# A nanobody against Clostridium MinC, edit by edit

The starting design is a 115-residue nanobody that rests all three CDR loops against a strand-rich face of the septum formation inhibitor MinC from Clostridium. Every structure and binding effect described here is a computational prediction, with nothing measured.

Target sequence: MRRTVRSGQIINYPGNIVIIGDVNAGSEIYADGNIIVLGALKGYAHAGFGGNSKAIVAAFYLQPEILQIANVMTRSPEGSDKPQYPEVARVKGGTIIVEPYLPNKFI

Starting nanobody: QVQLQESGGGLVQPGGSLRLSCAASGSVGRIFWYGWYRQPPGKQREWVATIFSIGVAYYADSVKGRFAISRDNAKNTVYLQMNDLKPEDTAVYYCNALDSRGESWGQGTQVTVSS

Modelled complex:
Amino acid sequence: MRRTVRSGQIINYPGNIVIIGDVNAGSEIYADGNIIVLGALKGYAHAGFGGNSKAIVAAFYLQPEILQIANVMTRSPEGSDKPQYPEVARVKGGTIIVEPYLPNKFI
Amino acid sequence: QVQLQESGGGLVQPGGSLRLSCAASGSVGRIFWYGWYRQPPGKQREWVATIFSIGVAYYADSVKGRFAISRDNAKNTVYLQMNDLKPEDTAVYYCNALDSRGESWGQGTQVTVSS
């Protein structure tokens, strides 16, 4: 998908989704699998929709309103600085952990 | 934060039906999902159902086929239709909702299933 997802837009896909562009605040992304945003993710993102806790969410700038993977969720802390590098979110130990993307760490 | 108020609880015979409502008010923006939870007497609160803004709903196994969750986005209201009620469905029922500021919870409404 090669465009900005604007406020009020909802994307629902029964698989993995890659967005080349920004996902603005007020938008919603649902995917049964992974969500990859080559841009800023600022909206609501729900990966692993339907219960796949192995799904991930990644973005160049991971700044979601709400991030959910399967049935686990987190919010961006208020006043957080803009990320300095791409980040990957995953479920670990029943919580969402956000880590910097490092080449070859996920291959 | 949204404010949530449940209604529709009461006393009902086994096999009967009730419809719960939960109205959202206050600073109501986009609500990503609504949920229903219940707390039976002497037990911990348990999940019942969730409905997402895309209209997809999920249910606890104990209520599948008997309960139906629905939402009316124009009225900022979620419903729980409870059919074929059993004594083990006796609980305080809570709604919750998720928006960009986090989860909000209602005060609860009592449902009692008893002869």

Numbering runs sequentially along each chain, without an antibody scheme. CDR1 lies over the target's E28, Y44, I66 and Q68. CDR2 covers the target's aromatic Y30, H46 and F49 and also reaches E28, while CDR3 meets its E65, I66, M73 and R75. Each variant is built from and compared with the incumbent, the best design so far. Edits always refer to nanobody residues.

## Around the target's E28

What does F32→Y do, where the CDR1 phenylalanine lies against the target's E28, Y44 and I66? Predicted affinity is about unchanged, so the edit is set aside. Tyrosine keeps those contacts and hydrogen-bonds to the target's E65, but the binder's R30 loses its bond to the target's G26 backbone, perhaps cancelling the gain.

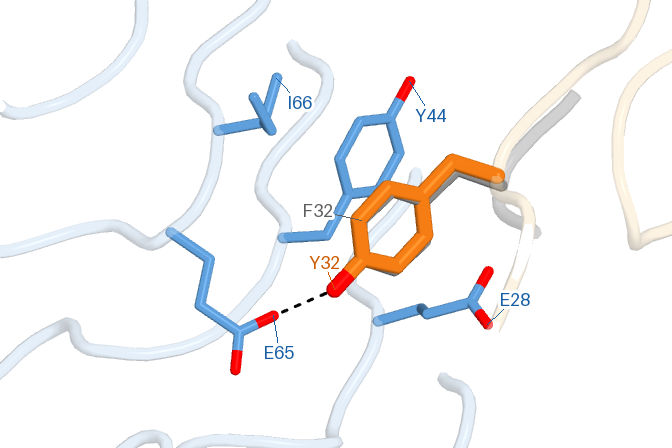
F32→Y beside E28, Y44, E65 and I66, with the old side chain gray, the new one orange and target residues blue. Here and below, any dashes link polar atoms that lie close in one sampled model; the description keeps to bonds found in a majority of the models.

How about S53→G, at a CDR2 serine that hydrogen-bonds to the target's E28 and Y30? This variant is predicted to bind worse and has no reliable pose. Glycine lacks the hydroxyl, which probably helps anchor the loop.

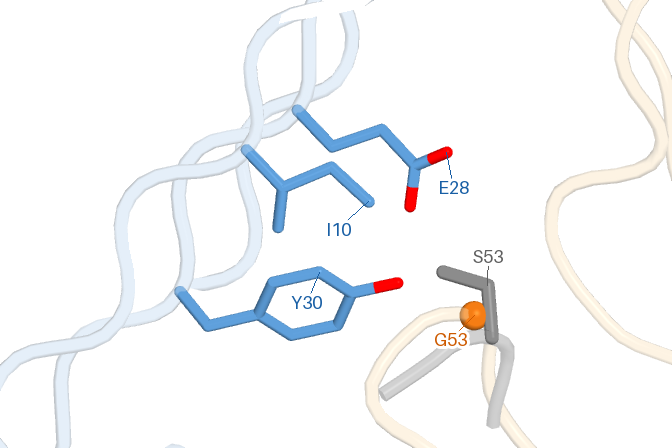
S53→G with the target's I10, E28 and Y30.

What comes of R30→P/S53→A/L98→M/S100→D? R30 forms a salt bridge with the target's E28, beside S53's hydrogen bonds, while L98 touches the target's I66 and M73, and S100 its E65. The set is expected to reduce affinity greatly, and its placement is uncertain. Losing two polar partners of E28 and putting an acid near E65 could both contribute.

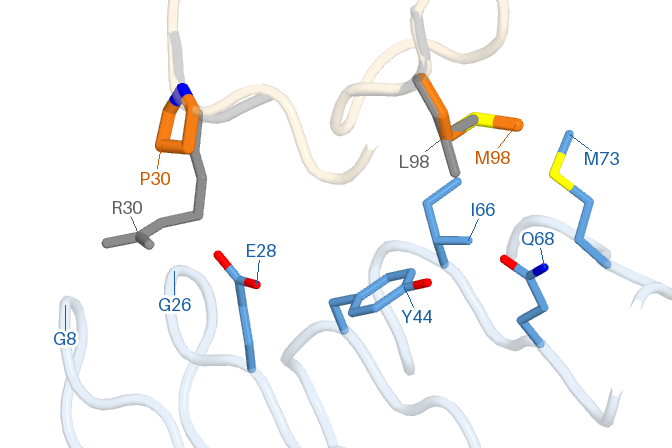
L98→M and R30→P overlaid on the incumbent's pose, near the target's G26, E28, I66 and M73.

And R30→N/F32→I/F52→Y/L98→M? These alter the salt bridge to the target's E28, the ring against its Y44, the ring against its Y30, H46 and F49, and the leucine by its M73. The variant is expected to be a much weaker binder. With no dependable pose, the blame cannot be assigned to one edit.

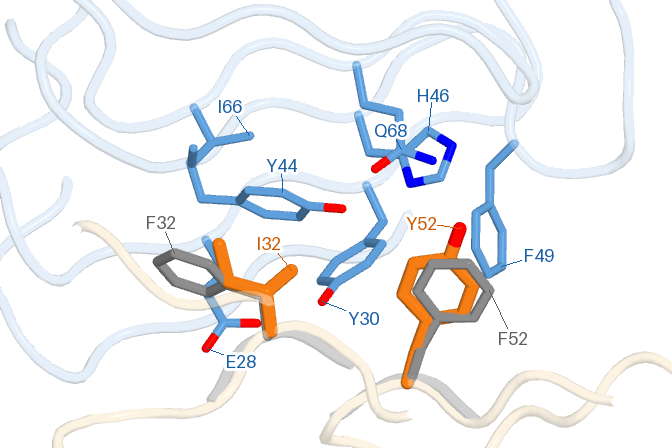
F32→I and F52→Y overlaid on the incumbent's pose, among the target's E28, Y30, Y44, H46 and F49.

## The aromatic patch and the CDR3 rim

What happens with F52→T alone, where the CDR2 ring nestles against the target's Y30, H46 and F49? The edit is expected to reduce affinity, and the model cannot place the nanobody with confidence. A small polar side chain likely leaves much of this patch uncovered.

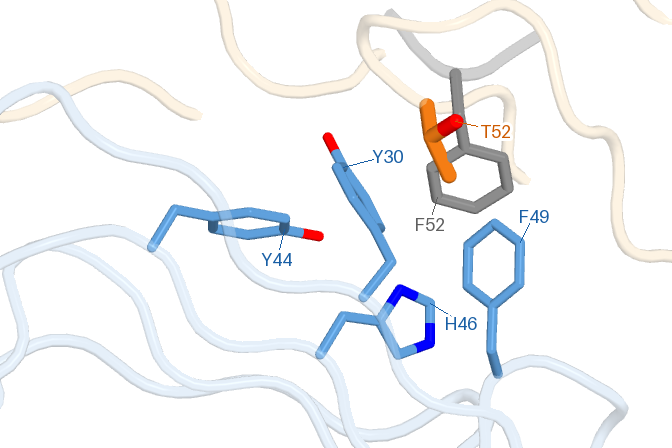
F52→T facing the target's Y30, H46 and F49.

How does F52→W fare against those same three rings? It is predicted to bind about as well, and the incumbent stays. Tryptophan touches the same three residues, suggesting that a broad aromatic face matters and extra size adds little.

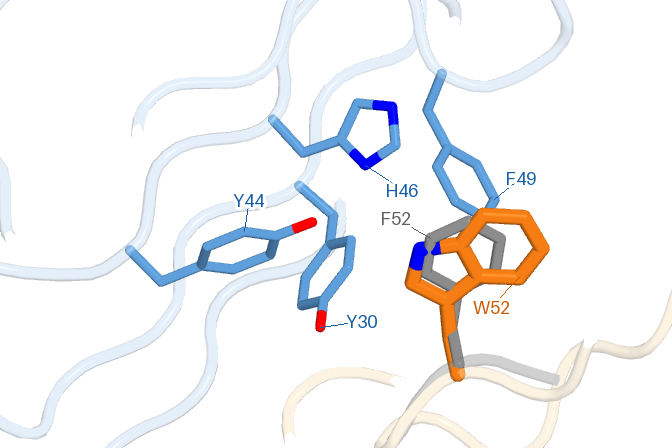
F52→W facing the target's Y30, H46 and F49.

What about R101→Y in CDR3, where the arginine's backbone hydrogen-bonds to the target's R75? The prediction is for worse binding, without a trustworthy pose. Tyrosine could in principle make the same backbone bond, so that contact does not explain the loss.

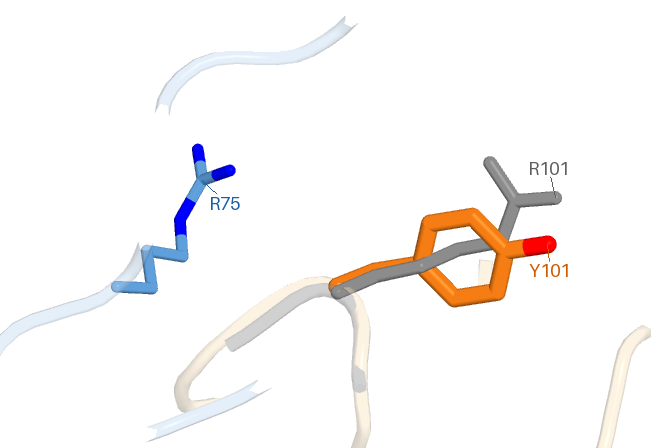
R101→Y near the target's R75.

What is the effect of I54→V, at a CDR2 residue lying against the target's Y30 and F49? The variant is expected to be a weaker binder, and its position is unresolved. Valine is just one carbon smaller, so isoleucine's reach may be needed to meet both rings.

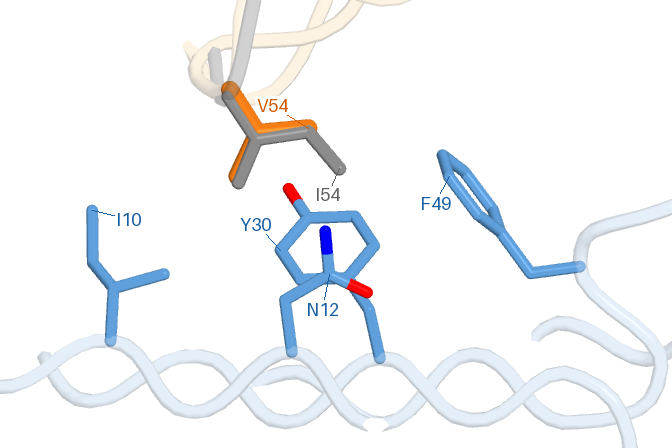
I54→V with the target's I10, N12, Y30 and F49.

How does S53→E/V56→F/Y58→E/G102→R turn out? S53 bonds to the target's E28 and Y30, V56 and Y58 lean on its F49, and G102 grazes its R75. The combination is predicted to bind far worse and yields no convincing pose. Like charges beside E28 and R75 are plausible causes, though neither is tested alone.

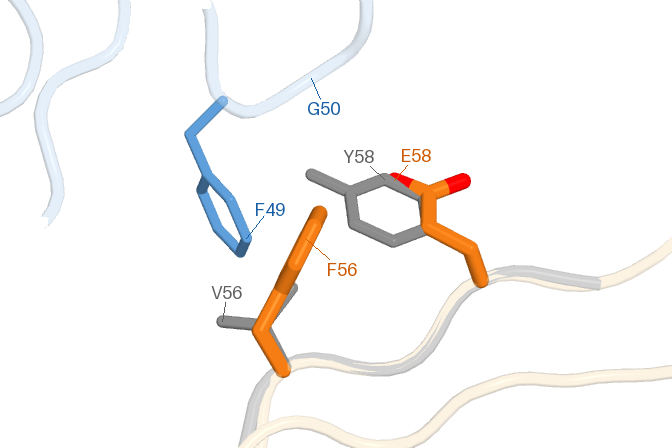
Y58→E and V56→F overlaid on the incumbent's pose, by the target's F49 and G50.

What does S53→T do to the hydrogen-bonding site at the target's E28 and Y30? It is expected to reduce affinity, with the docking left uncertain. Threonine keeps a hydroxyl but adds a methyl group. Taken with the glycine variant, this suggests that the site wants a hydroxyl and has little spare room.

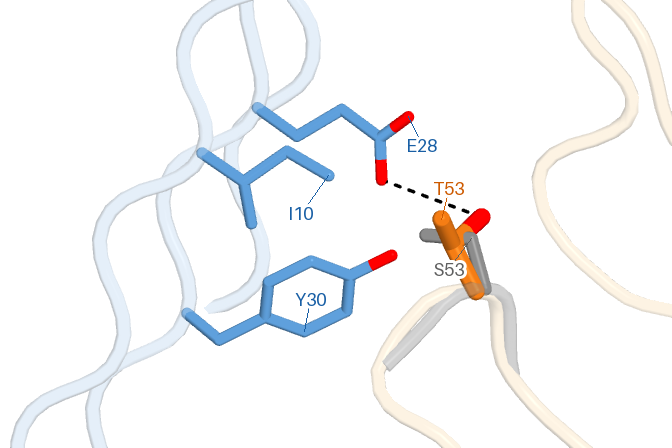
S53→T with the target's I10, E28 and Y30.

And S100→A, where the CDR3 serine rests against the target's E65? Expected affinity hardly moves, and serine is retained. Alanine makes the same contact, so this hydroxyl appears dispensable.

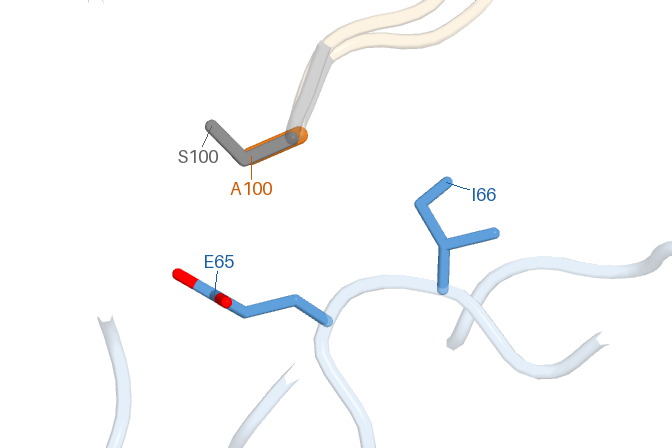
S100→A next to the target's E65 and I66.

What follows from I54→Y/Y58→M/D99→E/E103→R? I54 and Y58 both touch the target's F49, with I54 also on its Y30, while D99 skims its I66 and E103 meets its M73. The result is expected to be a far weaker binder, lacking a credible pose. Tyrosine may crowd position 54, but the other edits could matter too.

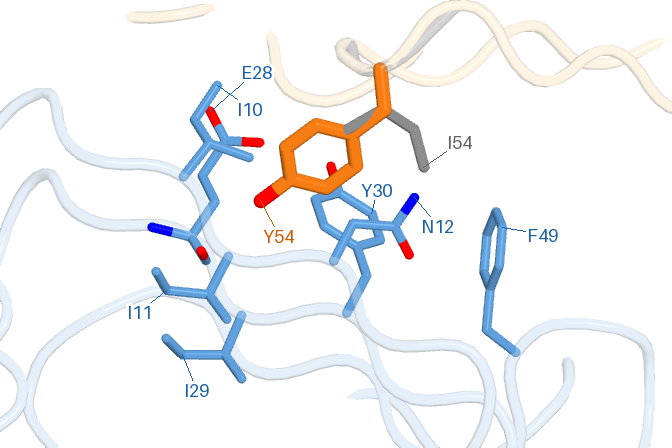
I54→Y overlaid on the incumbent's pose, near the target's I10, N12, Y30 and F49.

## The target's F49 loop

What does Y58→K bring, where the CDR2 tyrosine leans on the target's F49? The edit is expected to enhance affinity, and this variant becomes the incumbent. Lysine keeps the contact and adds a hydrogen bond to the F49 backbone. Its carbon chain can likely lie along the ring while its amine reaches the carbonyl.

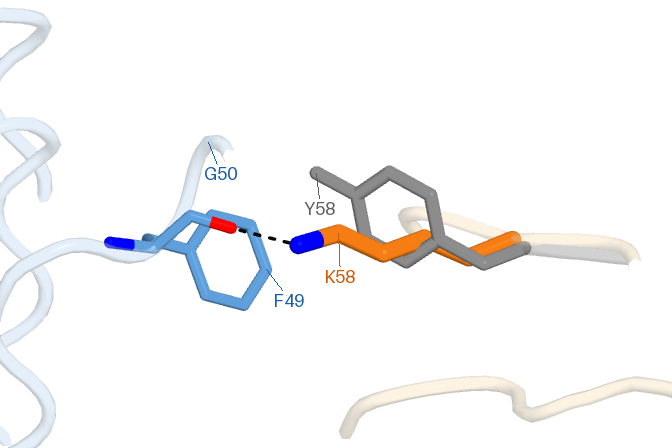
Y58→K beside the target's F49 and G50.

## From the target's E28 across to M73

How does R30→Y fare, given that the arginine makes a salt bridge to the target's E28 and a hydrogen bond to its G26 backbone? Binding is predicted to be about the same, so the incumbent stands. Tyrosine gives up both links but lies against E28 and hydrogen-bonds to it, suggesting that a positive charge is optional here.

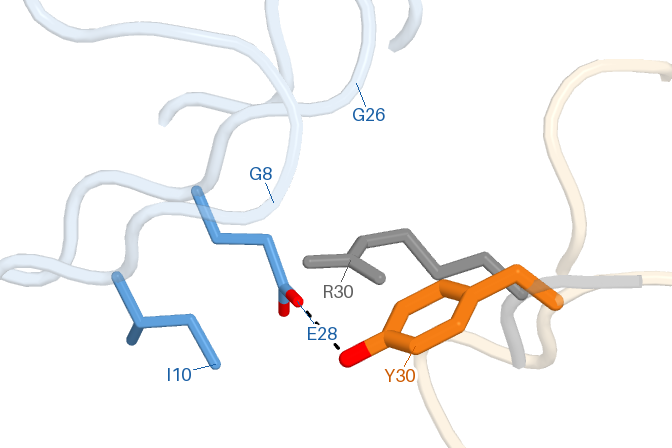
R30→Y with the target's G8, I10, G26 and E28.

What about S100→A with K58 in place, where the serine now only brushes the target's E65, I66 and R75? Again no real change in affinity is expected, and the edit is not kept. Alanine's contacts are just as faint, as befits a peripheral side chain.

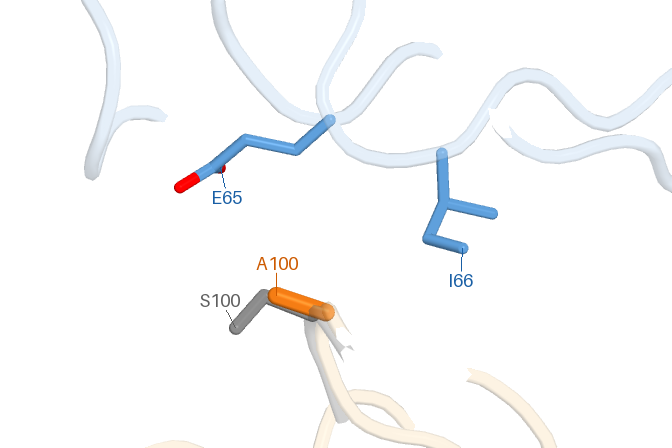
S100→A near the target's E65 and I66.

What comes of F32→A/F52→W/L98→I/S100→D? F32 and L98 share the target's I66, F32 also meets its E28 and Y44, F52 covers its aromatic patch, and S100 sits at the rim. This set is predicted to bind much worse, and no firm pose emerges. Since tryptophan was tolerated alone, suspicion falls on the other edits, such as the lost ring at 32.

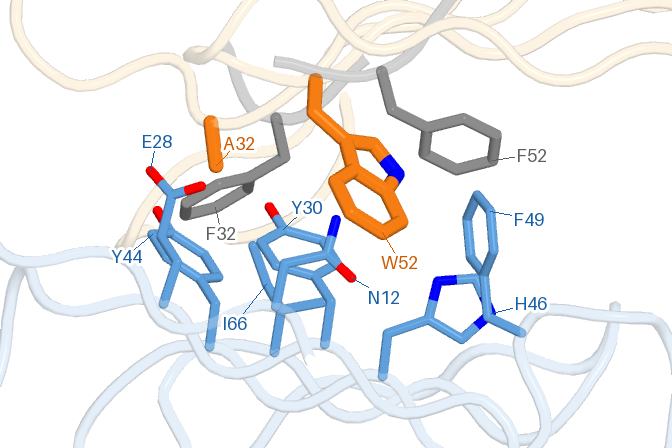
F52→W and F32→A among the target's E28, Y30, Y44, H46, F49 and I66.

And R30→Y/F32→Y/W33→E/E103→Y? R30 and F32 both touch the target's E28, W33 hydrogen-bonds to its Q68, and E103 rests on its M73. Together the edits are expected to enhance affinity greatly, and all four pass into the new incumbent.

The binder's Y30 hydrogen-bonds to the target's E28, Y32 adds a bond to E65, E33 keeps the one to Q68, and Y103 lies against M73. An aromatic ring plausibly suits methionine better than a carboxylate does. The tyrosines at 30 and 32 were each neutral alone, so the gain may come from the other two edits or from the combination.

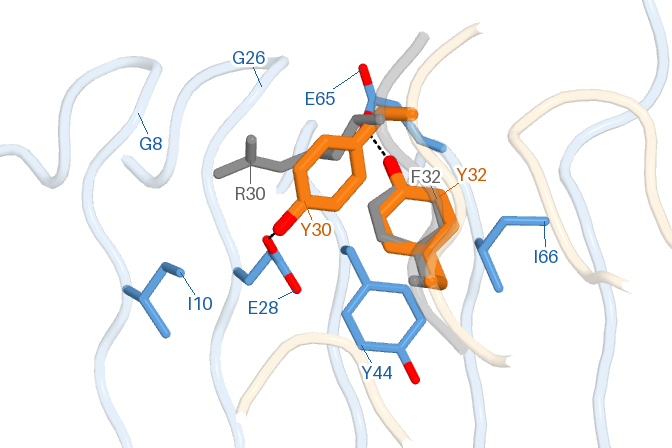
F32→Y and R30→Y with the target's G26, E28, Y44, E65 and I66.

What happens with Y30→V/E33→S/I54→N/D99→Y? The binder's Y30 and E33 bond to the target's E28 and Q68 respectively, I54 touches the target's Y30 and F49, and D99 grazes its I66. The variant is expected to be a much weaker binder, with no well-defined pose. Lost hydrogen bonds and a polar group against the aromatic patch may share responsibility.

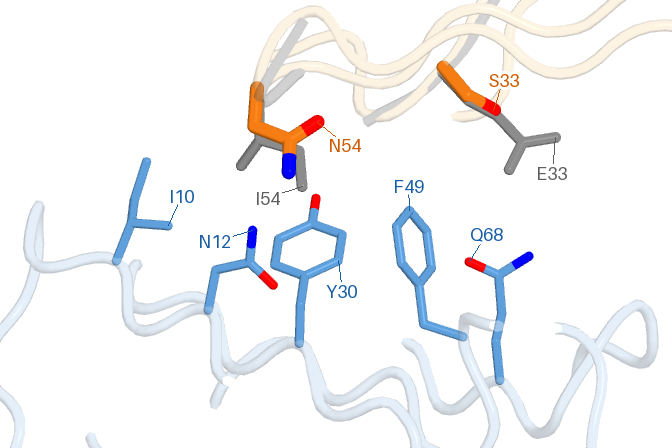
I54→N and E33→S overlaid on the incumbent's pose, near the target's Y30, F49 and Q68.

How about Y30→W/Y32→A/L98→A/Y103→S? The binder's Y30 and Y32 bond to the target's E28 and E65 respectively, and L98 and Y103 both contact its M73. Binding is predicted to be far worse, and the pose is unreliable. Shrinking three large side chains at once probably strips away much of the packing over the target's Y44, I66 and M73.

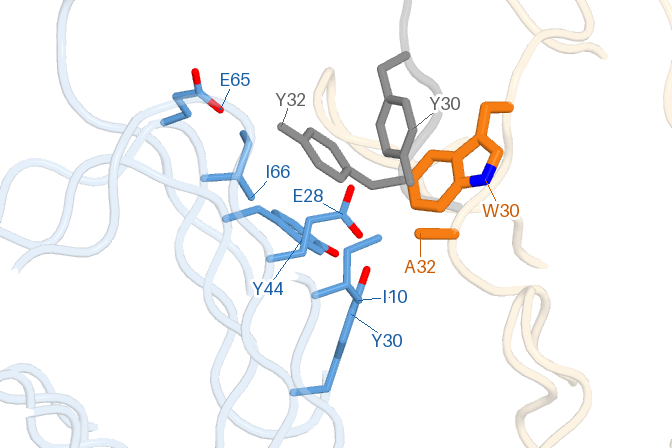
Y32→A and Y30→W with the target's E28, Y44, E65 and I66.

## What MinC wants from a binder

The best design carries R30→Y/F32→Y/W33→E/Y58→K/E103→Y. It is predicted to bind far better than the start, though its modelled interface is only moderately confident.

Final nanobody: QVQLQESGGGLVQPGGSLRLSCAASGSVGYIYEYGWYRQPPGKQREWVATIFSIGVAKYADSVKGRFAISRDNAKNTVYLQMNDLKPEDTAVYYCNALDSRGYSWGQGTQVTVSS

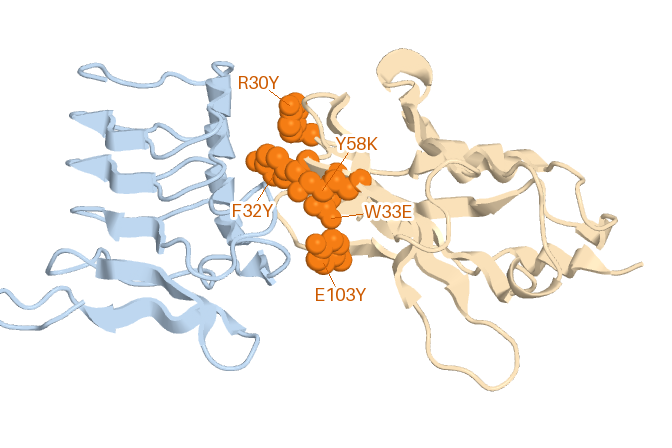
The whole final complex, with the target pale blue, the binder pale orange and side chains that differ from the start as orange spheres.

The predictions favor a close CDR2 fit over the target's Y30, H46 and F49: phenylalanine or tryptophan at binder position 52, isoleucine at 54, and lysine at 58 to reach the F49 backbone. Serine is preferred at 53, bonding to the target's E28 and Y30.

Elsewhere they favor, as a set, tyrosines at 30 and 32 to bond with the target's E28 and E65, glutamate at 33 for its Q68, and tyrosine at 103 on its M73. The best design also keeps V56 against the target's F49 and L98 against its I66 and M73, though neither was edited alone. Position 100 accepts serine or alanine, and in the final model its backbone bonds to the target's R75.

The predictions argue against shrinking 52 or 54, replacing S53 even with threonine, and putting tyrosine at 101. Less certainly, since the evidence comes from combined edits, they also discourage removing the ring at 32 or placing acids beside the target's E28 and E65.